Scientist: The target is a 2'-5' RNA ligase superfamily protein from Kutzneria, and the starting design is a 94-residue minibinder. How does it sit on the target?

Target: MPQPGQSALIIPVPTAAPLLARVAARYPDVVRPGDTGHVTMLYPFTDVAPAELAAVADDIEPVDVVLDRVVREPGFVALTADALGPLTAKIRGHWPEVVPYGGRFGPTPPAHLTLAMGVAEEEAADIATMATPVSARLTELWLLRYDTEWRVTGRHAFRGGR

Starting design: MSRAERGARLKRKLALSEEQVEQIIEALADLLGPDAPITAYFRRKGAEARAAGEPLTDTRMIWFEVRKEVYMSDAPEEAKEAAMRRLIKIIFPE

A model of the two together, with the target as the first chain:
Amino acid sequence: MPQPGQSALIIPVPTAAPLLARVAARYPDVVRPGDTGHVTMLYPFTDVAPAELAAVADDIEPVDVVLDRVVREPGFVALTADALGPLTAKIRGHWPEVVPYGGRFGPTPPAHLTLAMGVAEEEAADIATMATPVSARLTELWLLRYDTEWRVTGRHAFRGGR
Amino acid sequence: MSRAERGARLKRKLALSEEQVEQIIEALADLLGPDAPITAYFRRKGAEARAAGEPLTDTRMIWFEVRKEVYMSDAPEEAKEAAMRRLIKIIFPE
């Protein structure tokens, strides 16, 4: 349950939106309202200056990935790819004191594109069979803030050192 | 109420009476405990709404967060399913 004043650092994955829409059409209450696709880098995150986030993003090359490996845990279905590993490590390495999910899933949980949360086991199995590969170009780092809902408070393009 | 009909209602603002909020708190506490974040959320928001003399009209996100907290909990699957049937009746009474 997110708390007022928390932040999250994410990478948007808009090419996932059709798959999320198909999941929501079949299971309307298991896709977070307003989610068009994202990979969480750090949540809960910390307070950072916009210039610090921009500098981190400026040093990142855009990355092409294919998210095609289904991951399941109780109440949860996602897609991932090995290619997320180096990118995630580079970004998370700027805030080594920030442990993803407060350490609930260990110090370095794999990054992923969530397809559904709050799913019964039978629903999760069905959603896993619906999953098709998501080809994406990862180009931005977004800062989100929670008050009564998540809202984007910063967007920073990957510039590859340019 | 079907899953599709719940989905359509979730695109609108939910309005929960004081009685519905108390029943939600009881159902969540029975499954997750009185100190679970989602249980504490409803207790706080219910108190705010009661002080204002109005129903709780919080975001559509509420139902998603309830499902997430229930199904991602450590409870046995049968207990999760029973809690969800109970919560559906409270939140979507028709």

Colleague: Every structure and binding change here is a computational prediction, not an observation. Binder helix 4 supplies most of the interface. Its Phe64 lies against target Val30 through Pro33 and Met117, while its Tyr71 and Met72 cover target Gly75 and Met117 through Ala120. Binder Glu65 pairs with target Arg32. Binder Arg67, along with Arg3 from helix 1, forms salt bridges to target Asp29 and Glu123.

Scientist: What does Arg3→Ser do in binder helix 1?

Colleague: It scores about level with the start, which remains the working design. Arginine's salt bridges and its packing against target Tyr27 and Pro28 give way to a hydrogen bond with Asp29. New hydrogen bonds elsewhere, to target Thr148 and Arg104, may compensate.

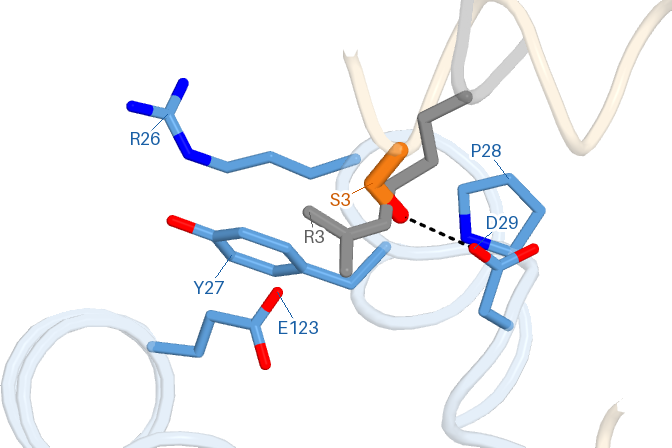
Arg3→Ser near target Tyr27, Pro28, Asp29 and Glu123, with the old side chain gray, the new one orange and target residues blue. Dashes in these pictures mark polar contacts in a single prediction; the text counts only contacts that most of the models share.

Scientist: And Met61→Glu, in helix 4?

Colleague: Predicted binding hardly changes, so methionine stays. It rests against target Arg32 and Pro33, whereas glutamate only grazes Thr148. That packing seems to contribute little.

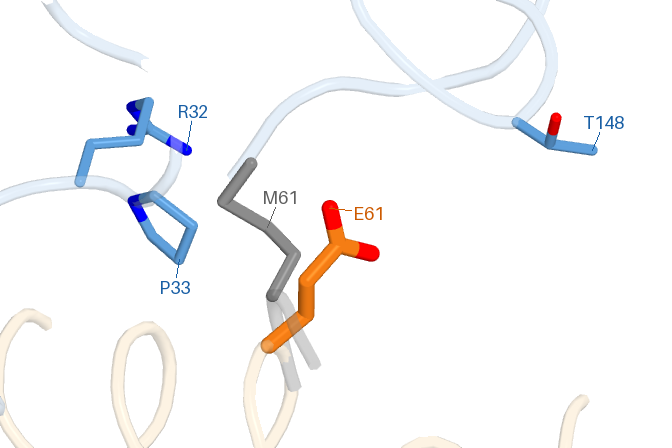
Met61→Glu with target Arg32, Pro33 and Thr148.

Scientist: How about Glu81→Lys, in helix 5?

Colleague: This mutation is predicted to stabilize the complex, and it enters the working design. Glutamate has no lasting contact with the target, but lysine forms a salt bridge to target Glu122, and binder Glu77 now packs against target Glu121. A positive charge plausibly suits this acidic stretch better than a negative one.

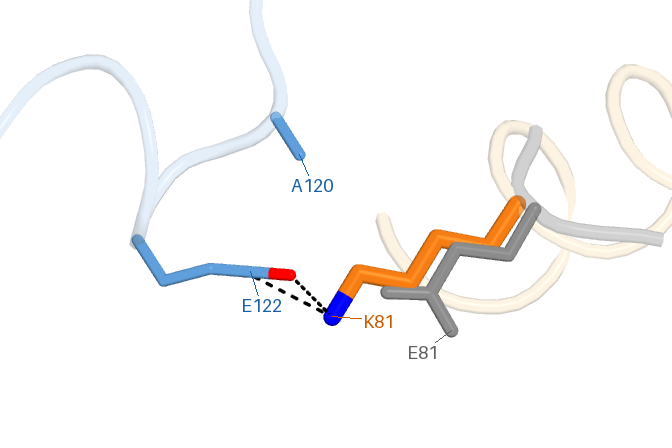
Glu81→Lys with target Ala120 and Glu122.

Scientist: What happens with Glu77→Tyr, in the same helix?

Colleague: The modelled interface deteriorates, and glutamate is retained. Tyrosine keeps the packing and backbone hydrogen bond with target Glu121, removes a negative charge near that acidic patch, and hydrogen-bonds to target Glu122. However, binder Lys81 loses its salt bridge to Glu122, which may outweigh those benefits.

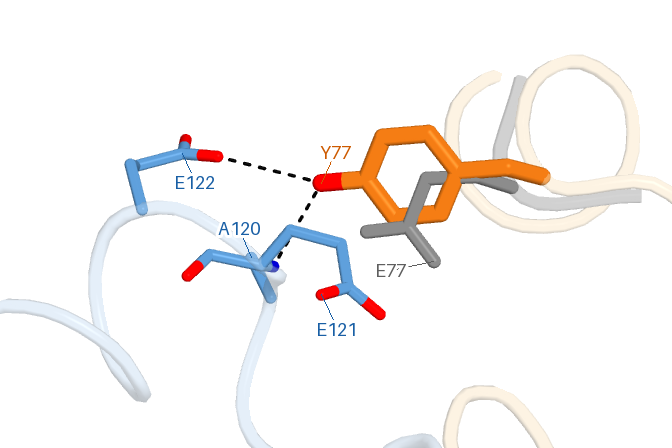
Glu77→Tyr beside target Ala120, Glu121 and Glu122.

Scientist: How does Trp63→Lys fare in helix 4?

Colleague: It scores about the same as the working design and is not adopted. Both side chains lie against target Asp29, with a lysine salt bridge replacing tryptophan's hydrogen bond. Meanwhile binder Arg3 loses its salt bridges and its contact with target Tyr27, so gain and loss may cancel.

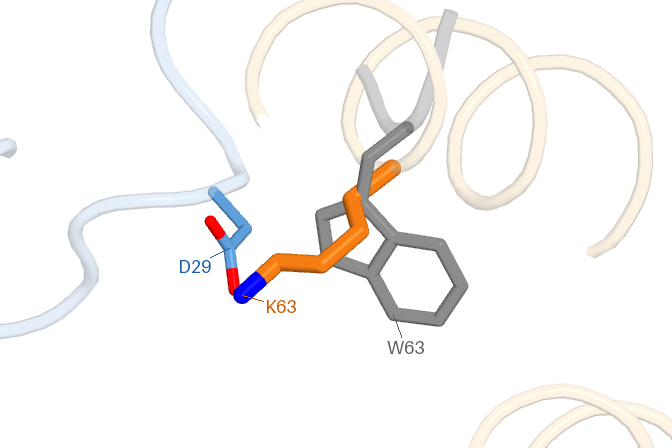
Trp63→Lys beside target Asp29.

Scientist: And Glu77→Pro, in helix 5?

Colleague: That is predicted to weaken binding, so glutamate stays. Proline gives up the packing and hydrogen bond with target Glu121, and the bridge from binder Lys81 to target Glu122 disappears again. Both replacements suggest that Glu77 helps position this helix despite the like charges nearby.

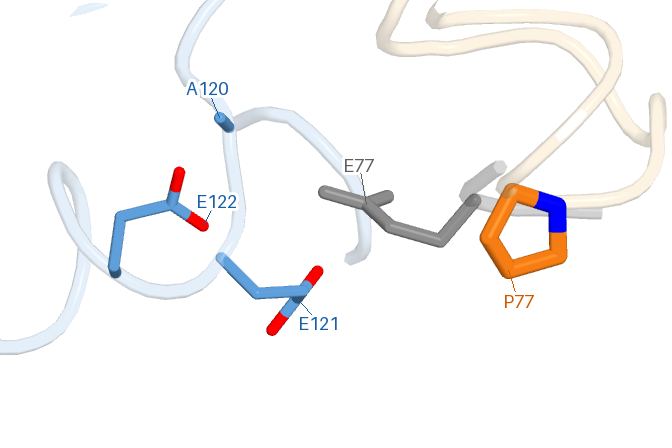
Glu77→Pro with target Ala120, Glu121 and Glu122.

Scientist: What about Gly7→Tyr, in helix 1?

Colleague: The modelled interface improves, and Tyr7 joins Lys81 in the working design. Glycine only brushes target Pro28, while tyrosine lies against Pro28 and Asp29. Aromatic rings often pack well against proline, which may more than repay the contact lost between binder Arg3 and target Tyr27.

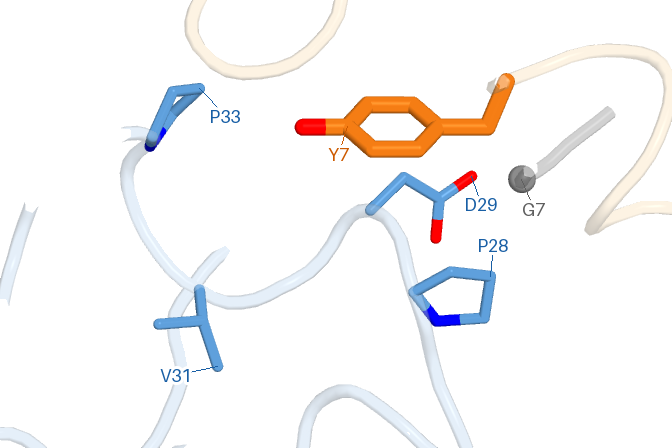
Gly7→Tyr with target Pro28, Asp29, Val31 and Pro33.

Scientist: What comes of Arg60→Ala, in helix 4?

Colleague: Predicted binding is essentially unchanged, and arginine remains. Alanine loses arginine's contact with target Pro33, so that contact appears dispensable.

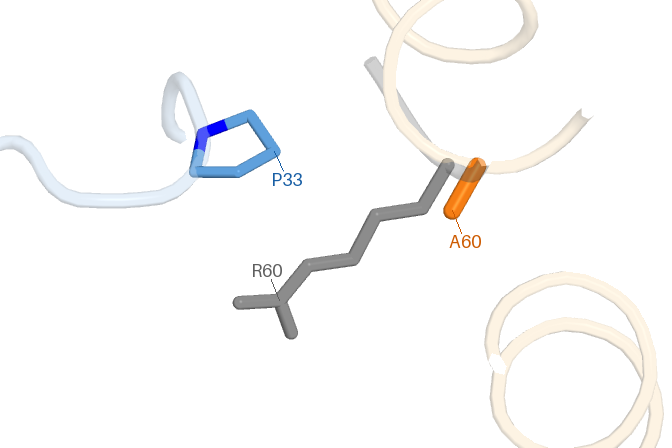
Arg60→Ala near target Pro33.

Scientist: And Arg67→Lys, further along that helix?

Colleague: The mutant scores below the working design and is dropped. Lysine still lies against target Asp29 and Gly118 and hydrogen-bonds to the Gly118 backbone, but the salt bridges to Asp29 and Glu123 are gone. Charge alone seems insufficient: arginine's broad guanidinium group can engage several partners more readily than lysine's single amino group.

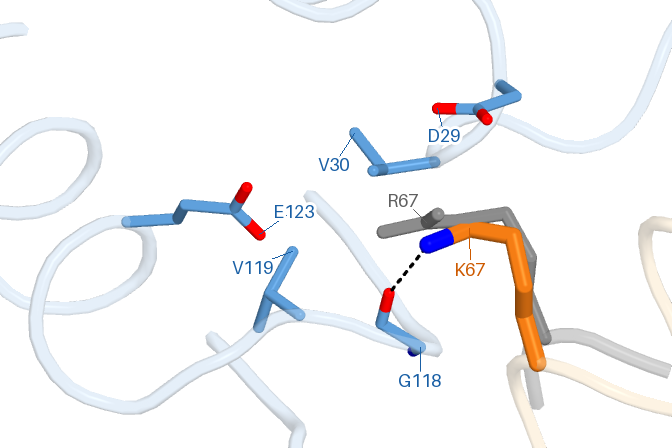
Arg67→Lys among target Asp29, Val30, Gly118, Val119 and Glu123.

Scientist: What does Pro37→Asp do in helix 3?

Colleague: The modelled interface holds about steady, so the working design keeps proline. Its glancing contact with target Met1 goes, as does binder Glu69's hydrogen bond to the Met1 backbone. Neither looks decisive.

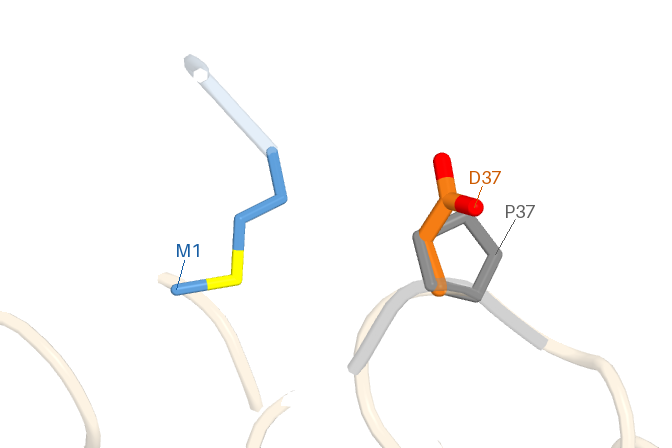
Pro37→Asp near target Met1.

Scientist: How about Lys80→Ile, in helix 5?

Colleague: It is predicted to destabilize the complex and is not kept. Lysine only skims target Pro74, and isoleucine has no persistent contact, so direct contacts explain little. Binder Glu77 does lose its hydrogen bond to the target Glu121 backbone, hinting at a shift in the helix.

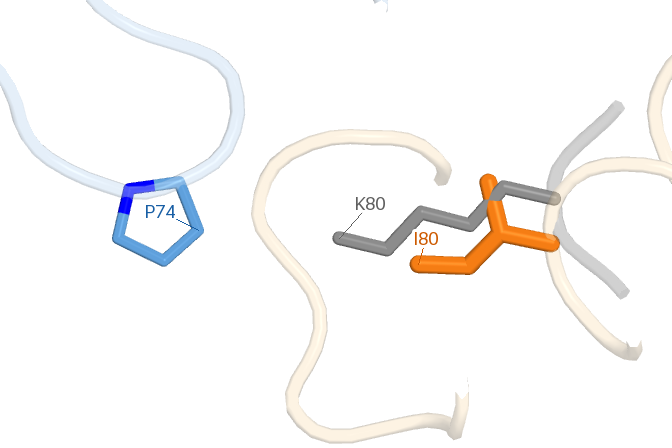
Lys80→Ile near target Pro74.

Scientist: What happens with Tyr7→Val, in helix 1?

Colleague: Binding is predicted to weaken, so tyrosine stays. Valine does not maintain the packing against target Pro28 and Asp29, and binder Arg3 loses its salt bridges. Like glycine, valine is probably too short to cover this loop.

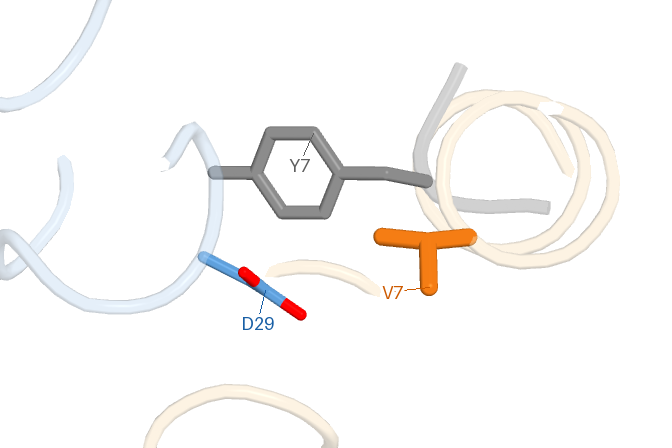
Tyr7→Val near target Asp29, with the old binder superimposed on the new arrangement.

Scientist: And Arg60→Trp, in helix 4?

Colleague: This scores below the working design, which keeps arginine. Both residues touch target Pro33, and binder Arg3 even regains target Tyr27, so the contacts do not explain the decline.

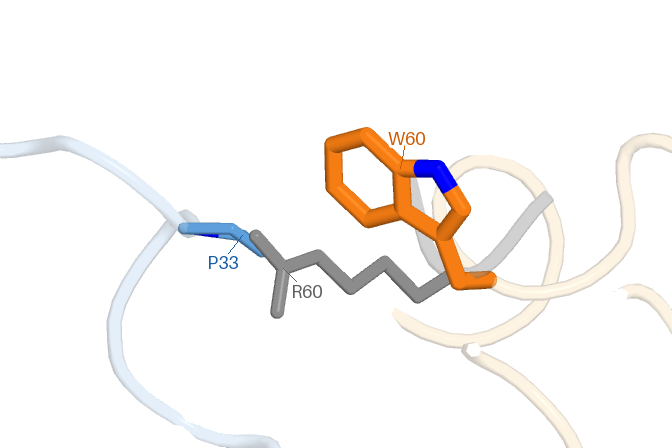
Arg60→Trp beside target Pro33.

Scientist: How does Arg67→His fare in the same helix?

Colleague: It is predicted to destabilize the complex severely and is rejected. The mutant cannot be placed reliably on the target, so its contacts are unknown. Histidine is shorter and mostly neutral, and presumably cannot reproduce arginine's links to target Asp29, Glu123 and the Gly118 backbone.

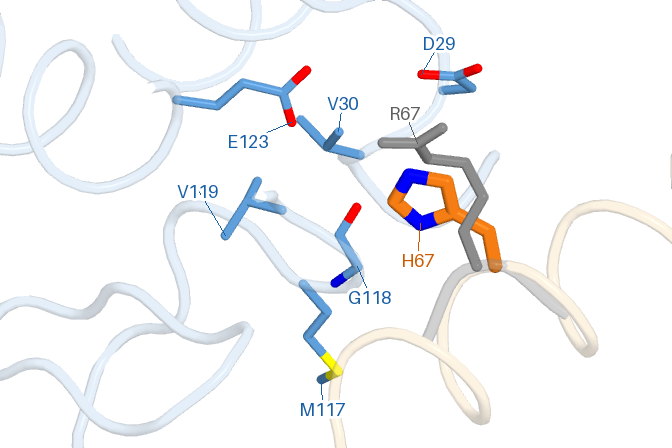
Arg67→His, overlaid on the earlier design's placement, with target Asp29, Met117, Gly118 and Glu123.

Scientist: What about Arg60→Glu?

Colleague: It scores roughly even with the working design, which stays as it is. Glutamate touches target Pro33 as arginine does. With positive, neutral and negative residues all tolerated, charge seems unimportant here, and tryptophan's problem may be its bulk.

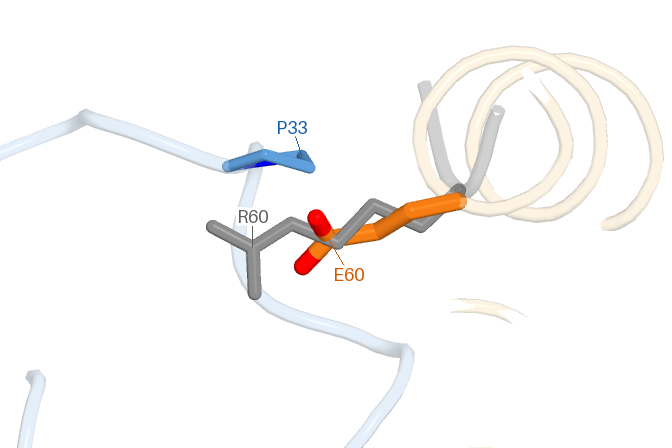
Arg60→Glu beside target Pro33.

Scientist: And Lys13→Pro, in the loop after helix 1?

Colleague: The mutation is predicted to strengthen binding and is carried forward. Neither residue makes lasting contact with the target, and binder Ile38 and Arg60 lose their packing against target Met1 and Pro33, respectively. The contacts therefore offer no explanation. Proline might stiffen the loop in a useful shape, but that is conjecture.

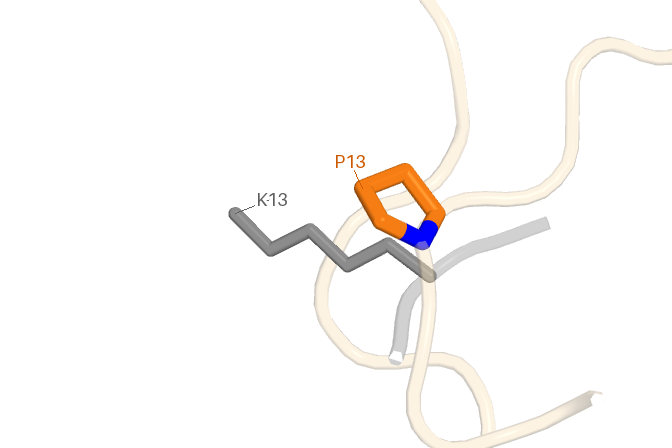
Lys13→Pro, with no target residue near enough to be drawn.

Scientist: Which design comes out best overall?

Colleague: The one carrying Gly7→Tyr + Lys13→Pro + Glu81→Lys. It scores far above the start, and its interface is predicted with confidence.

Final design: MSRAERYARLKRPLALSEEQVEQIIEALADLLGPDAPITAYFRRKGAEARAAGEPLTDTRMIWFEVRKEVYMSDAPEEAKKAAMRRLIKIIFPE

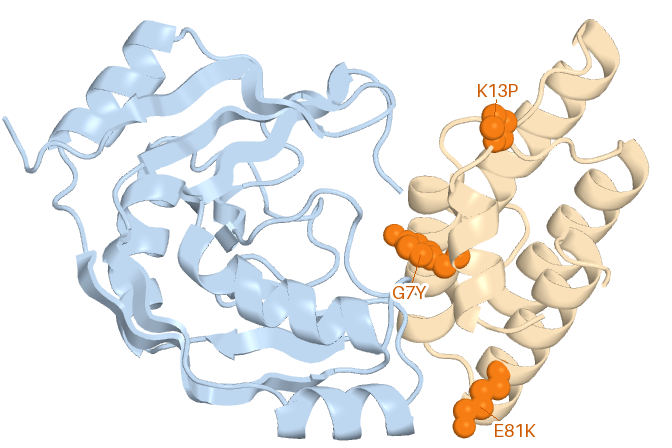
The whole final complex, with the target pale blue, the binder pale orange and the side chains that differ from the start as orange spheres.

Scientist: So what does this target want from a binder?

Colleague: The predictions favor arginine at binder position 67, linking target Asp29, Glu123 and the Gly118 backbone. They also favor a large ring such as tyrosine at 7 against target Pro28 and Asp29, lysine at 81 facing target Glu122, and glutamate at 77 against target Glu121. Proline at 13 and lysine at 80 are preferred for less clear reasons. Binder Phe64, Tyr71 and Met72 provide the central hydrophobic packing, and Glu65 pairs with target Arg32, though no mutant tests these.

Binder positions 3, 37, 61 and 63 tolerate the one replacement tried at each, and 60 accepts alanine or glutamate. The predictions argue against lysine and especially histidine at 67, small side chains at 7, tryptophan at 60, isoleucine at 80, and changes at 77 that relieve charge repulsion at the cost of the neighboring salt bridge.